Target: phage head completion protein from Mycolicibacterium

Target sequence: MSFGNQTVTVVIVTGDDDVRDRYNNPQEVRTEVTITGCRFRPMTAKEKQELGDIATEPWKLTAPPVPGLLAARAIDEIRYKGTTYQIIGGVRPYTDFTEHVYKVTVVCERTIS

Starting minibinder sequence: HRAERRRERARRRDEEEDRELERFLREARRSSDPEYRALAAETLEFLREFRPRLYENISRRLQ

Modelled complex:
């Protein structure tokens, strides 16, 4: 099912304490997963109110179910047209009448650069 | 105190998301639809590679 014509990238961030740079800092490993058929937009005023006071300008991703998105968590990121958004929770699967997951939504916030 | 409430809400959401993922995997792995079973298998493989602690917790509960 397609929810729109947008393509986003989910960035899975994995910490690897065994991998260090030459200054002995741990390195984060980032894995990109590209998802087509998405709708990605700022949340409405009503949605922001229901979300609570956790973000100034939250965005909502609606996407088909893919493994990387189903596994995404708050440390992970969404990238869209050169802008990075931090996932702040709300990775939510939705089921249809057959109890199959057909949609995933994610709430995120624009990262200030 | 506000910061503590935000952190607690985030922990609750993560726990709810973990439970939802486990429920999905439990049901999808035994689906009669082979594409849906494949989605579950691929998701488990993804967890094993990129979320190993979560993979271990869920795998234990799925047995």
């Amino acid at each position: 099912m397609s929810f729109g014509n947008q393509t986003v990238t989910v960035v899975i961030v994995t910490g690897d304490d065994d991998v260090r740079d030459r200054y002995n800092n741990p390195q984060e490993v980032r894995t990109e997963v590209t998802i087509t058929g998405c709708r990605f937009r700022p949340m409405t005023a009503k949605e922001k109110q229901e979300l609570g006071d956790i973000a100034t300008e939250p965005w909502k991703l609606t996407a088909p179910p893919v493994p990387g998105l189903l596994a995404a968590r708050a440390i992970d990121e969404i990238r869209y047209k050169g802008t990075t958004y931090q996932i702040i929770g709300g990775v939510r699967p939705y089921t249809d009448f057959t109890e199959h997951v057909y949609k995933v939504t994610v709430v995120c916030e624009r990262t200030i650069s | 105190h506000r910061a503590e409430r935000r952190r607690e809400r985030a922990r609750r959401r993560d726990e709810e998301e973990d439970r939802e993922l486990e429920r999905f995997l439990r049901e999808a792995r035994r689906s009669s639809d082979p594409e849906y079973r494949a989605l579950a298998a691929e998701t488990l493989e993804f967890l094993r590679e990129f979320r190993p602690r979560l993979y271990e917790n869920i795998s234990r509960r799925l047995q």

All structures and effects on binding described here are computed predictions, not laboratory measurements.

## Candidate 1

What do D14S in the binder's first helix and Y36N in its second do to the starting design?

Result: The modelled interaction gets stronger, and this candidate becomes the template, the design on which further changes are made. Y36 lay against target H100 and V101 and hydrogen-bonded to the V101 backbone. The smaller N36 gives up H100 but keeps the V101 contacts, and its amide suits an added bond to the backbone of target E99. Position 14 only grazes the target in either form. Position 36 seems the likelier source of the gain, though neither change is tried alone.

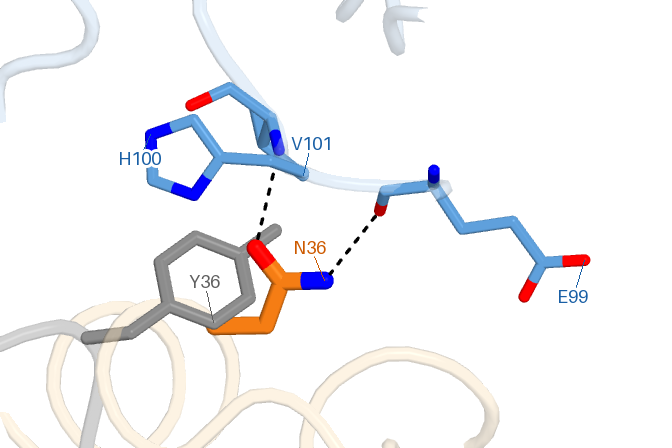
Y36N beside target E99, H100 and V101, with the old side chain gray, the new one orange and target residues blue. These views use one predicted model apiece and draw its polar contacts as dashes; only those that persist from model to model count as bonds in the text.

## Candidate 2

How does the template respond to E42R and T43Q, neighbours in the second helix?

Result: The candidate underperforms badly in silico and is dropped. Binder E42 and T43 both rested on target P67. Longer polar side chains may fit poorly against that nonpolar ring, but the model cannot place this binder reliably, so the cause is uncertain.

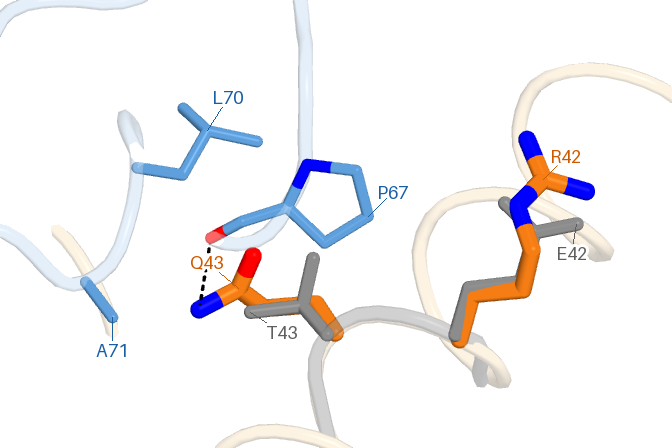
T43Q and E42R with target P67, L70 and A71.

## Candidate 3

What happens when E35Q removes a charge from the second helix?

Result: Predicted binding is about the same, and the template keeps E35. Both side chains lie against target H100 and hydrogen-bond to it, so this contact apparently does not need the negative charge.

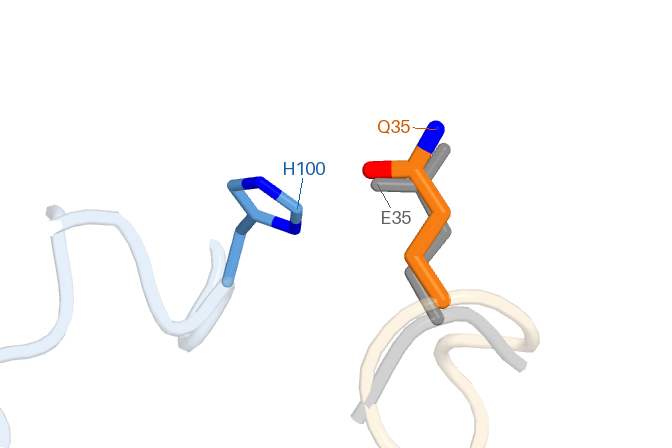
E35Q next to target H100.

## Candidate 4

What follows from pairing E17Q in the first helix with T43V in the second?

Result: This is a poorer predicted binder, and neither change is kept. Q17 retains the glutamate's contacts with target R73 and A74. V43 still touches target P67 and adds L70, but nearby binder L39, F46 and L47 lose contact with target P67, V33 and A71, respectively. Either that shift or the loss of a negative charge beside R73 could be responsible.

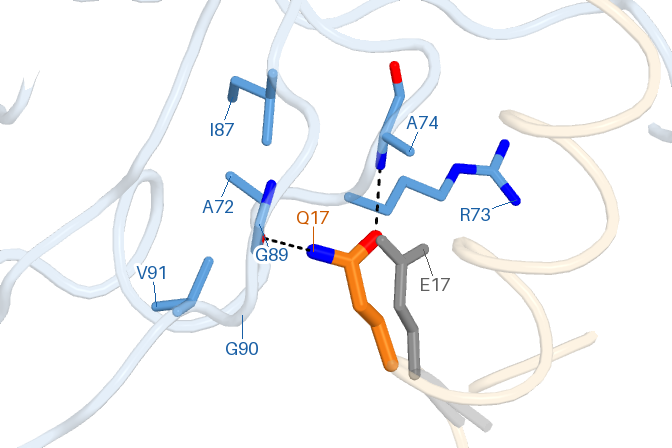
E17Q with target residues including R73, A74, G90 and V91.

## Candidate 5

How does the binder fare with D18E in the first helix and R51P in the loop after the second?

Result: The modelled interaction gets much weaker, so the template stands. Binder D18 formed a salt bridge with target R73, whereas the longer E18 finds no steady partner. R51 bridged to target D76, hydrogen-bonded to the V13 and A71 backbones and lay against T14 and R73. Proline has neither the charge nor the hydrogen-bond donors for this and merely brushes R73. Both losses may contribute.

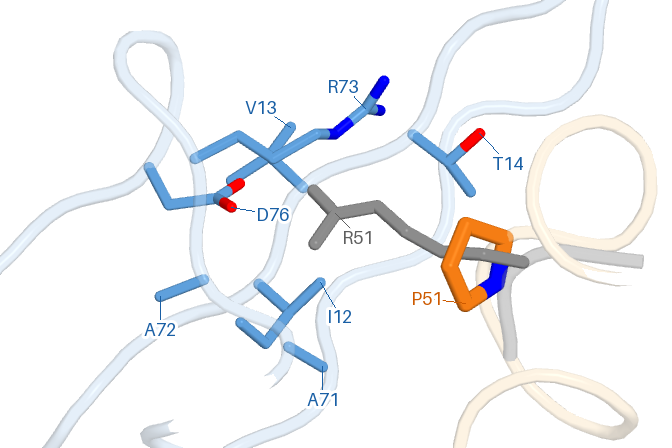
R51P with target residues including V13, T14, A71, R73 and D76.

## Candidate 6

What is the effect of N36V and R51M, two nonpolar replacements?

Result: The candidate is predicted to bind far more weakly and is set aside. V36 loses the hydrogen bonds to the backbone of target E99 and V101, and only skims H100. M51 rests on target I12 but replaces none of the arginine's polar contacts. A new salt bridge from binder R53 to target D17 does not appear to compensate.

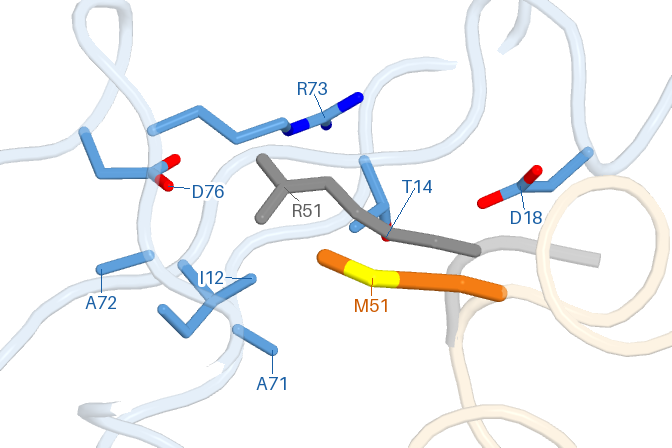
R51M with target residues including I12, T14, R73 and D76.

## Candidate 7

What do E42A and F50H do in the second helix?

Result: The pair outperforms the template in silico, and both changes are carried forward. A42 still touches target P67, without placing a charge beside it. H50 lies against target T31 as the phenylalanine did and adds a hydrogen bond, a plausible benefit of putting a polar ring next to a threonine. The gain cannot be assigned to either change alone.

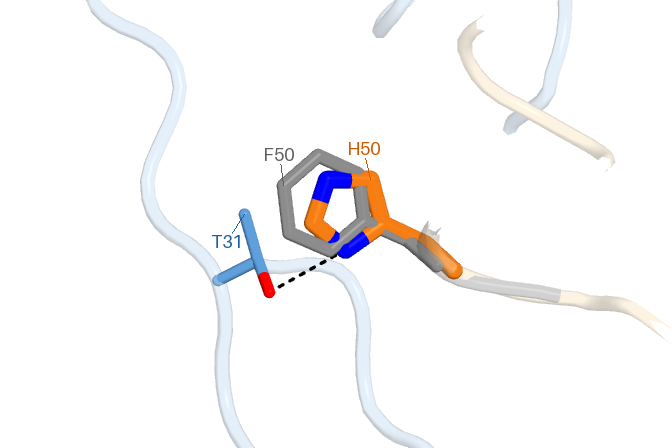
F50H beside target T31.

## Candidate 8

How does F46H, one helical turn before binder H50, affect the design?

Result: The binder is predicted to bind more tightly, and H46 joins the template. F46 covered target I12, V33, G68 and A71, while the smaller histidine sits against I12, P67 and G68. Far away, binder R6 gains a salt bridge to target E28 and contact with I75, though it also nears the positive R30. Binder L39 and A42 lose contact with target P67. The local contacts do not clearly explain the gain, which may reflect a shift in how the whole binder sits.

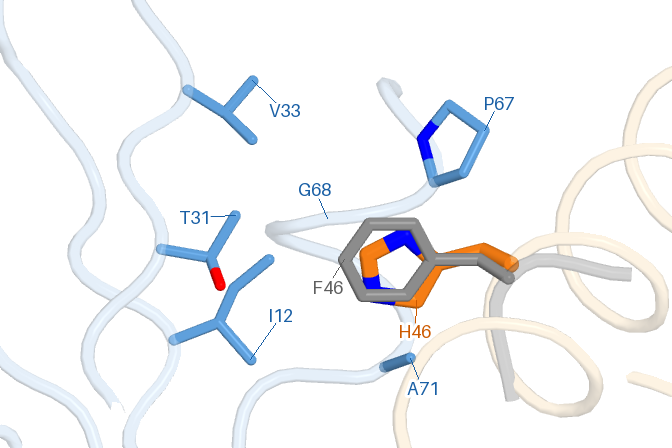
F46H with target residues including I12, V33, P67, G68 and A71.

## Candidate 9

What comes of R13M in the first helix?

Result: The modelled interaction is essentially unchanged, and R13 stays. The arginine touches target A74 and hydrogen-bonds to the I88 backbone, while methionine makes nonpolar contact with both residues. That exchange seems roughly even, although binder R53 also loses its salt bridge to target D16.

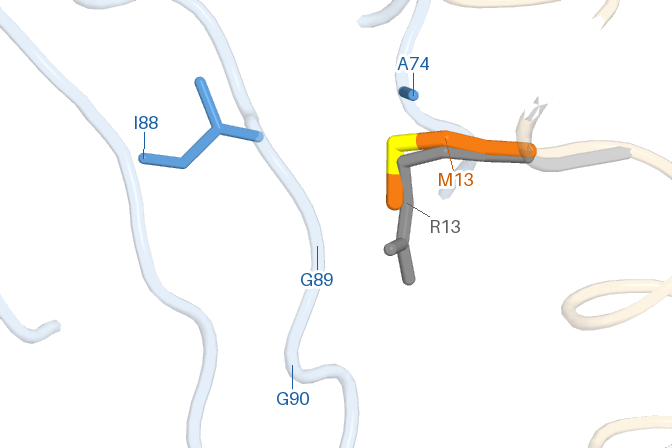
R13M near target A74, I88, G89 and G90.

## Candidate 10

What happens with larger rings from L39Y in the second helix and L54W in the third?

Result: This is a much poorer predicted binder, and both leucines remain. Y39 meets the same target residues as before, P65, L70 and V101. W54 keeps target R73 and adds A71. In the first helix, however, binder R6 leaves target I75 and Q86, and binder E17 no longer lies against target A74. The extra bulk may disturb the overall fit.

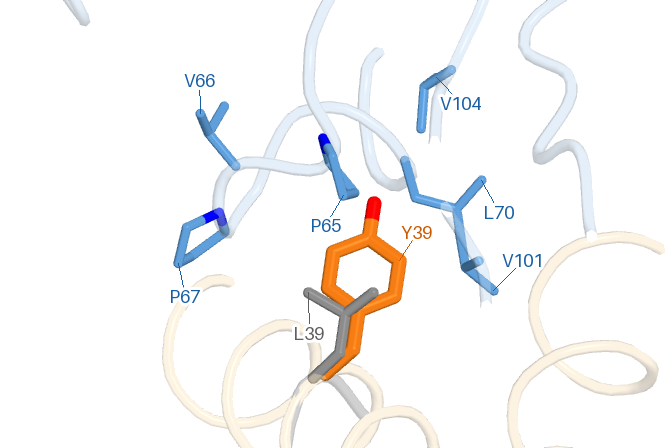
L39Y with target residues including P65, P67, L70 and V101.

## Candidate 11

What does E17T do on its own in the first helix?

Result: The modelled interaction gets weaker, so E17 is retained. In the current template, this glutamate lies against target R73 and A74, forming a salt bridge to the former and a hydrogen bond to the latter's backbone. Threonine, short and uncharged, only brushes the area, which probably explains the decline. Binder R6 also loses target E28 and I75.

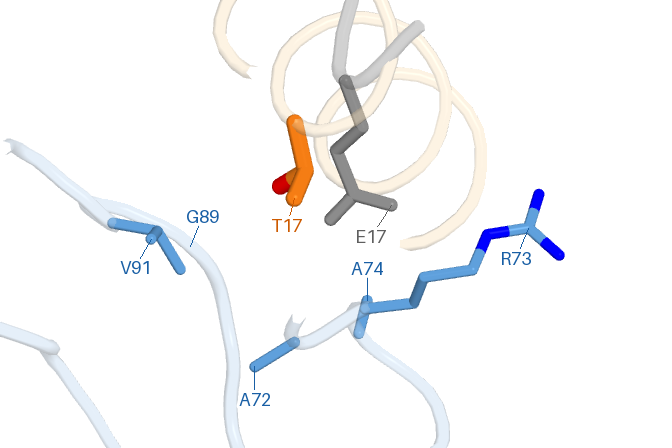
E17T with target A72, R73, A74, G89 and V91.

## Candidate 12

How do R13I in the first helix and T43S in the second compare with the template?

Result: They underperform by a wide margin in silico and are discarded. I13 keeps contact with target A74 but loses the bond to the I88 backbone. Position 43 has only glancing contacts near target P67 and L70 in either form. Methionine lost the same bond at little predicted cost, so that loss alone is an unconvincing explanation. Isoleucine and serine both favor helices less than methionine does, but the contacts leave the cause open.

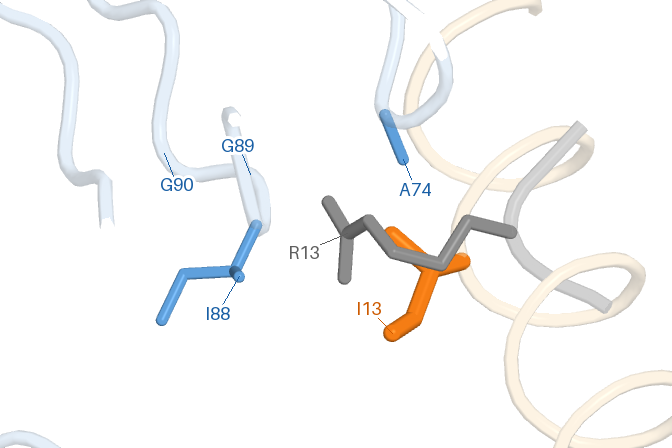
R13I near target A74, I88, G89 and G90.

## Candidate 13

What is the effect of E17D, which keeps the charge on a shorter side chain?

Result: The candidate is predicted to bind much more weakly, leaving the template as it is. D17 makes no lasting contact with the target, giving up both R73 and A74, and binder R6 again leaves target E28 and I75. Negative charge seems useful here only if the side chain can reach its partner.

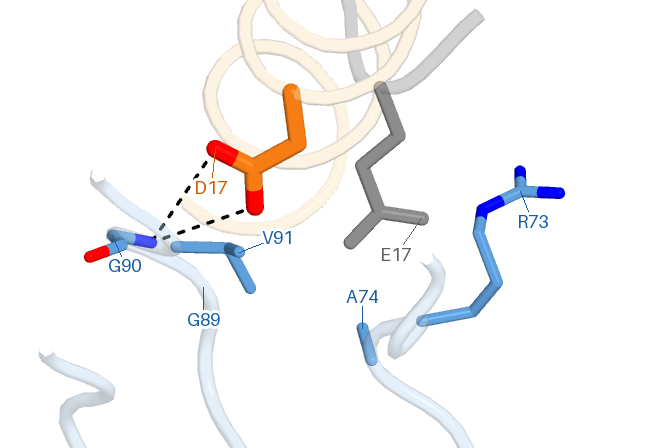
E17D with target R73, A74, G89, G90 and V91.

## Candidate 14

What happens when A42P in the second helix accompanies L54W in the third?

Result: The modelled interaction weakens sharply, and neither change is adopted. P42 grazes target P67 as alanine did, and W54 rests on target R73 as leucine did, so their contacts explain little. Binder R6 loses target E28 and I75. Proline may distort the helix, but tryptophan also appeared in candidate 10 and could share the blame.

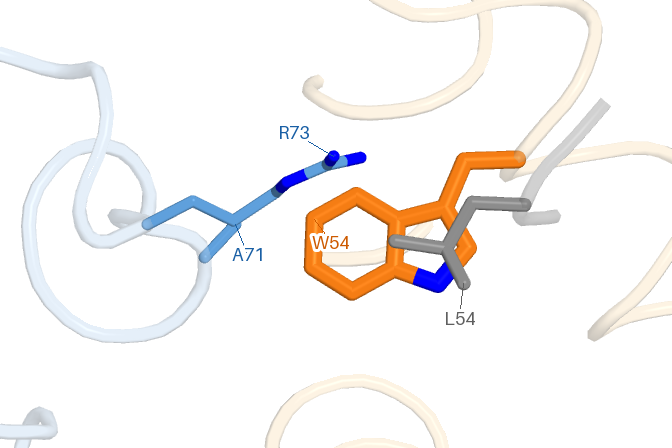
L54W beside target A71 and R73.

## Candidate 15

How does the design fare with R13H in the first helix and N36D in the second?

Result: It becomes a far poorer predicted binder, so the template is kept. H13 loses target A74 and I88 and only skims G89. D36 hydrogen-bonds to target H100 and the V101 backbone but loses the E99 backbone. Aspartate lacks asparagine's side-chain donor and brings a negative charge near E99, either of which may add to the cost of the change at 13.

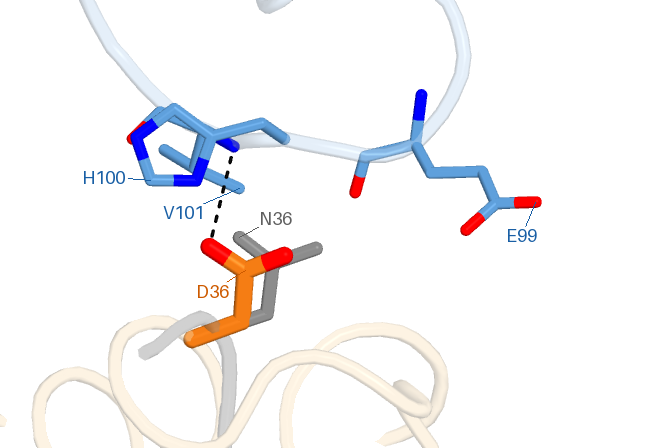
N36D with target E99, H100 and V101.

## Candidate 16

What follows from S14K in the first helix together with R51Q in the loop?

Result: Predicted binding is much weaker, and both changes are dropped. K14 puts a positive charge against target R73, where serine made only light contact. Q51 hydrogen-bonds to target R73 and the A71 backbone and touches I12 and T14, but loses the D76 salt bridge and the V13 backbone bond. Repulsion and the missing bridge are both plausible causes.

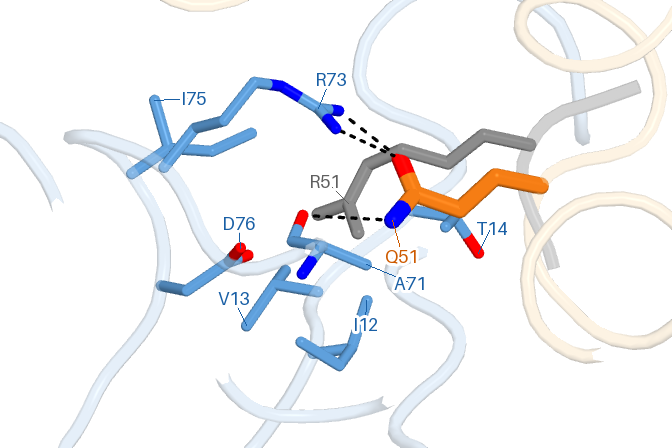
R51Q with target residues including V13, T14, A71, R73 and D76.

## Candidate 17

What does a nonpolar side chain do in the first helix, through E17L?

Result: The candidate underperforms in silico, and the template keeps its glutamate. L17 nestles against target R73, G89 and V91 but can form neither the R73 salt bridge nor the A74 backbone bond. Binder R6 loses target E28 and I75 once more. Nonpolar contact here does not seem to make up for the polar links.

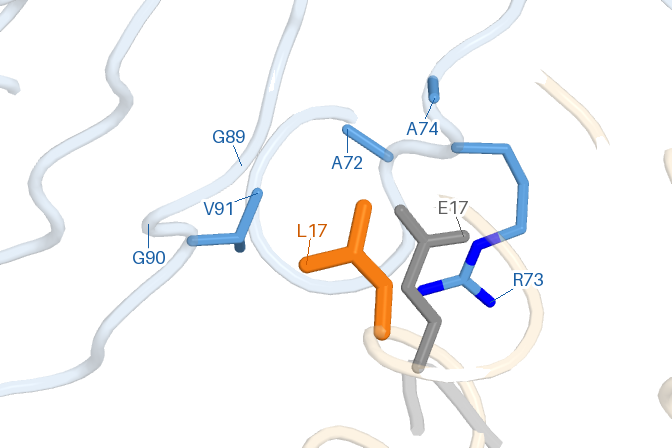
E17L with target residues including R73, A74, G89 and V91.

## Candidate 18

What happens when E17Q is combined with N36Y, which restores the starting residue in the second helix?

Result: The binder is predicted to bind far more weakly, and the template is unchanged. Q17 leaves target R73 and A74 for G90 and V91. Y36 lies against target H100 and keeps the V101 backbone bond but loses the one to E99. The outcome fits a preference for E17 and N36 without separating their contributions.

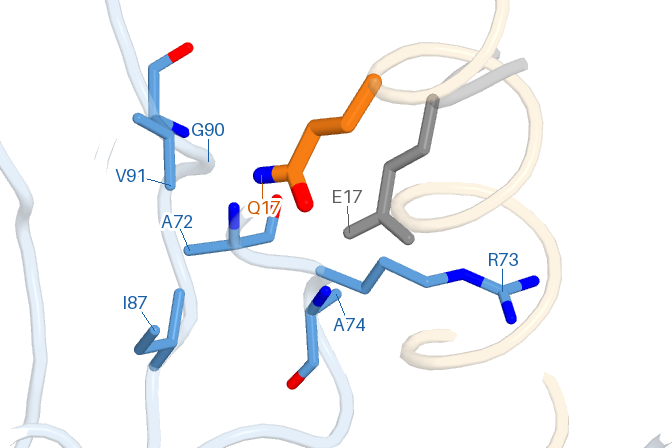
E17Q with target residues including R73, A74, G90 and V91.

## What the predictions favor

The best design overall is candidate 8, which carries D14S, Y36N, E42A, F46H and F50H. It far outperforms the starting design in silico, and its interface is modelled with confidence.

Final sequence: HRAERRRERARRRSEEEDRELERFLREARRSSDPENRALAAATLEHLREHRPRLYENISRRLQ

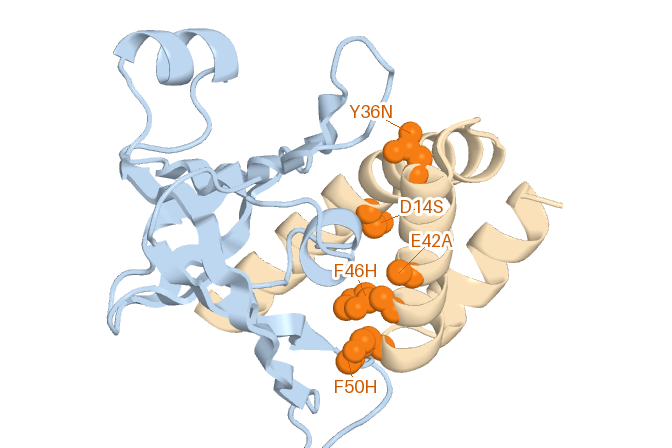
The final complex, with the target pale blue, the binder pale orange and side chains that differ from the start as orange spheres.

Around target R73 and A74, the predictions favor an acidic side chain with enough reach. Glutamate at binder position 17 has the most direct support, since threonine, aspartate and leucine each do worse as single changes. Binder D18 also pairs with target R73, while binder R51 links target D76 and the V13 backbone. Every candidate replacing D18 or R51 is a much poorer predicted binder, though each carries a second change.

At the backbone of target E99 and V101, the models favor a compact amide, binder N36. Beside it, binder F24 and L39 provide nonpolar cover for target L70 and V101. Along target I12, T31, P67 and G68, histidine is preferred to phenylalanine at binder position 46, and probably at 50, with alanine suitable at 42. Binder R6 reaches target E28 and I75 in the best design and loses those contacts in many poorer ones, but it is never changed itself. There is some freedom at binder positions 13 and 35, where methionine and glutamine, respectively, are about neutral.

The predictions argue against shortening or neutralizing binder E17. More tentatively, because the evidence comes from paired changes, they discourage positive charge at binder position 14, proline at 42 or 51, long polar side chains at 42 and 43, and bulky rings at 39 and 54.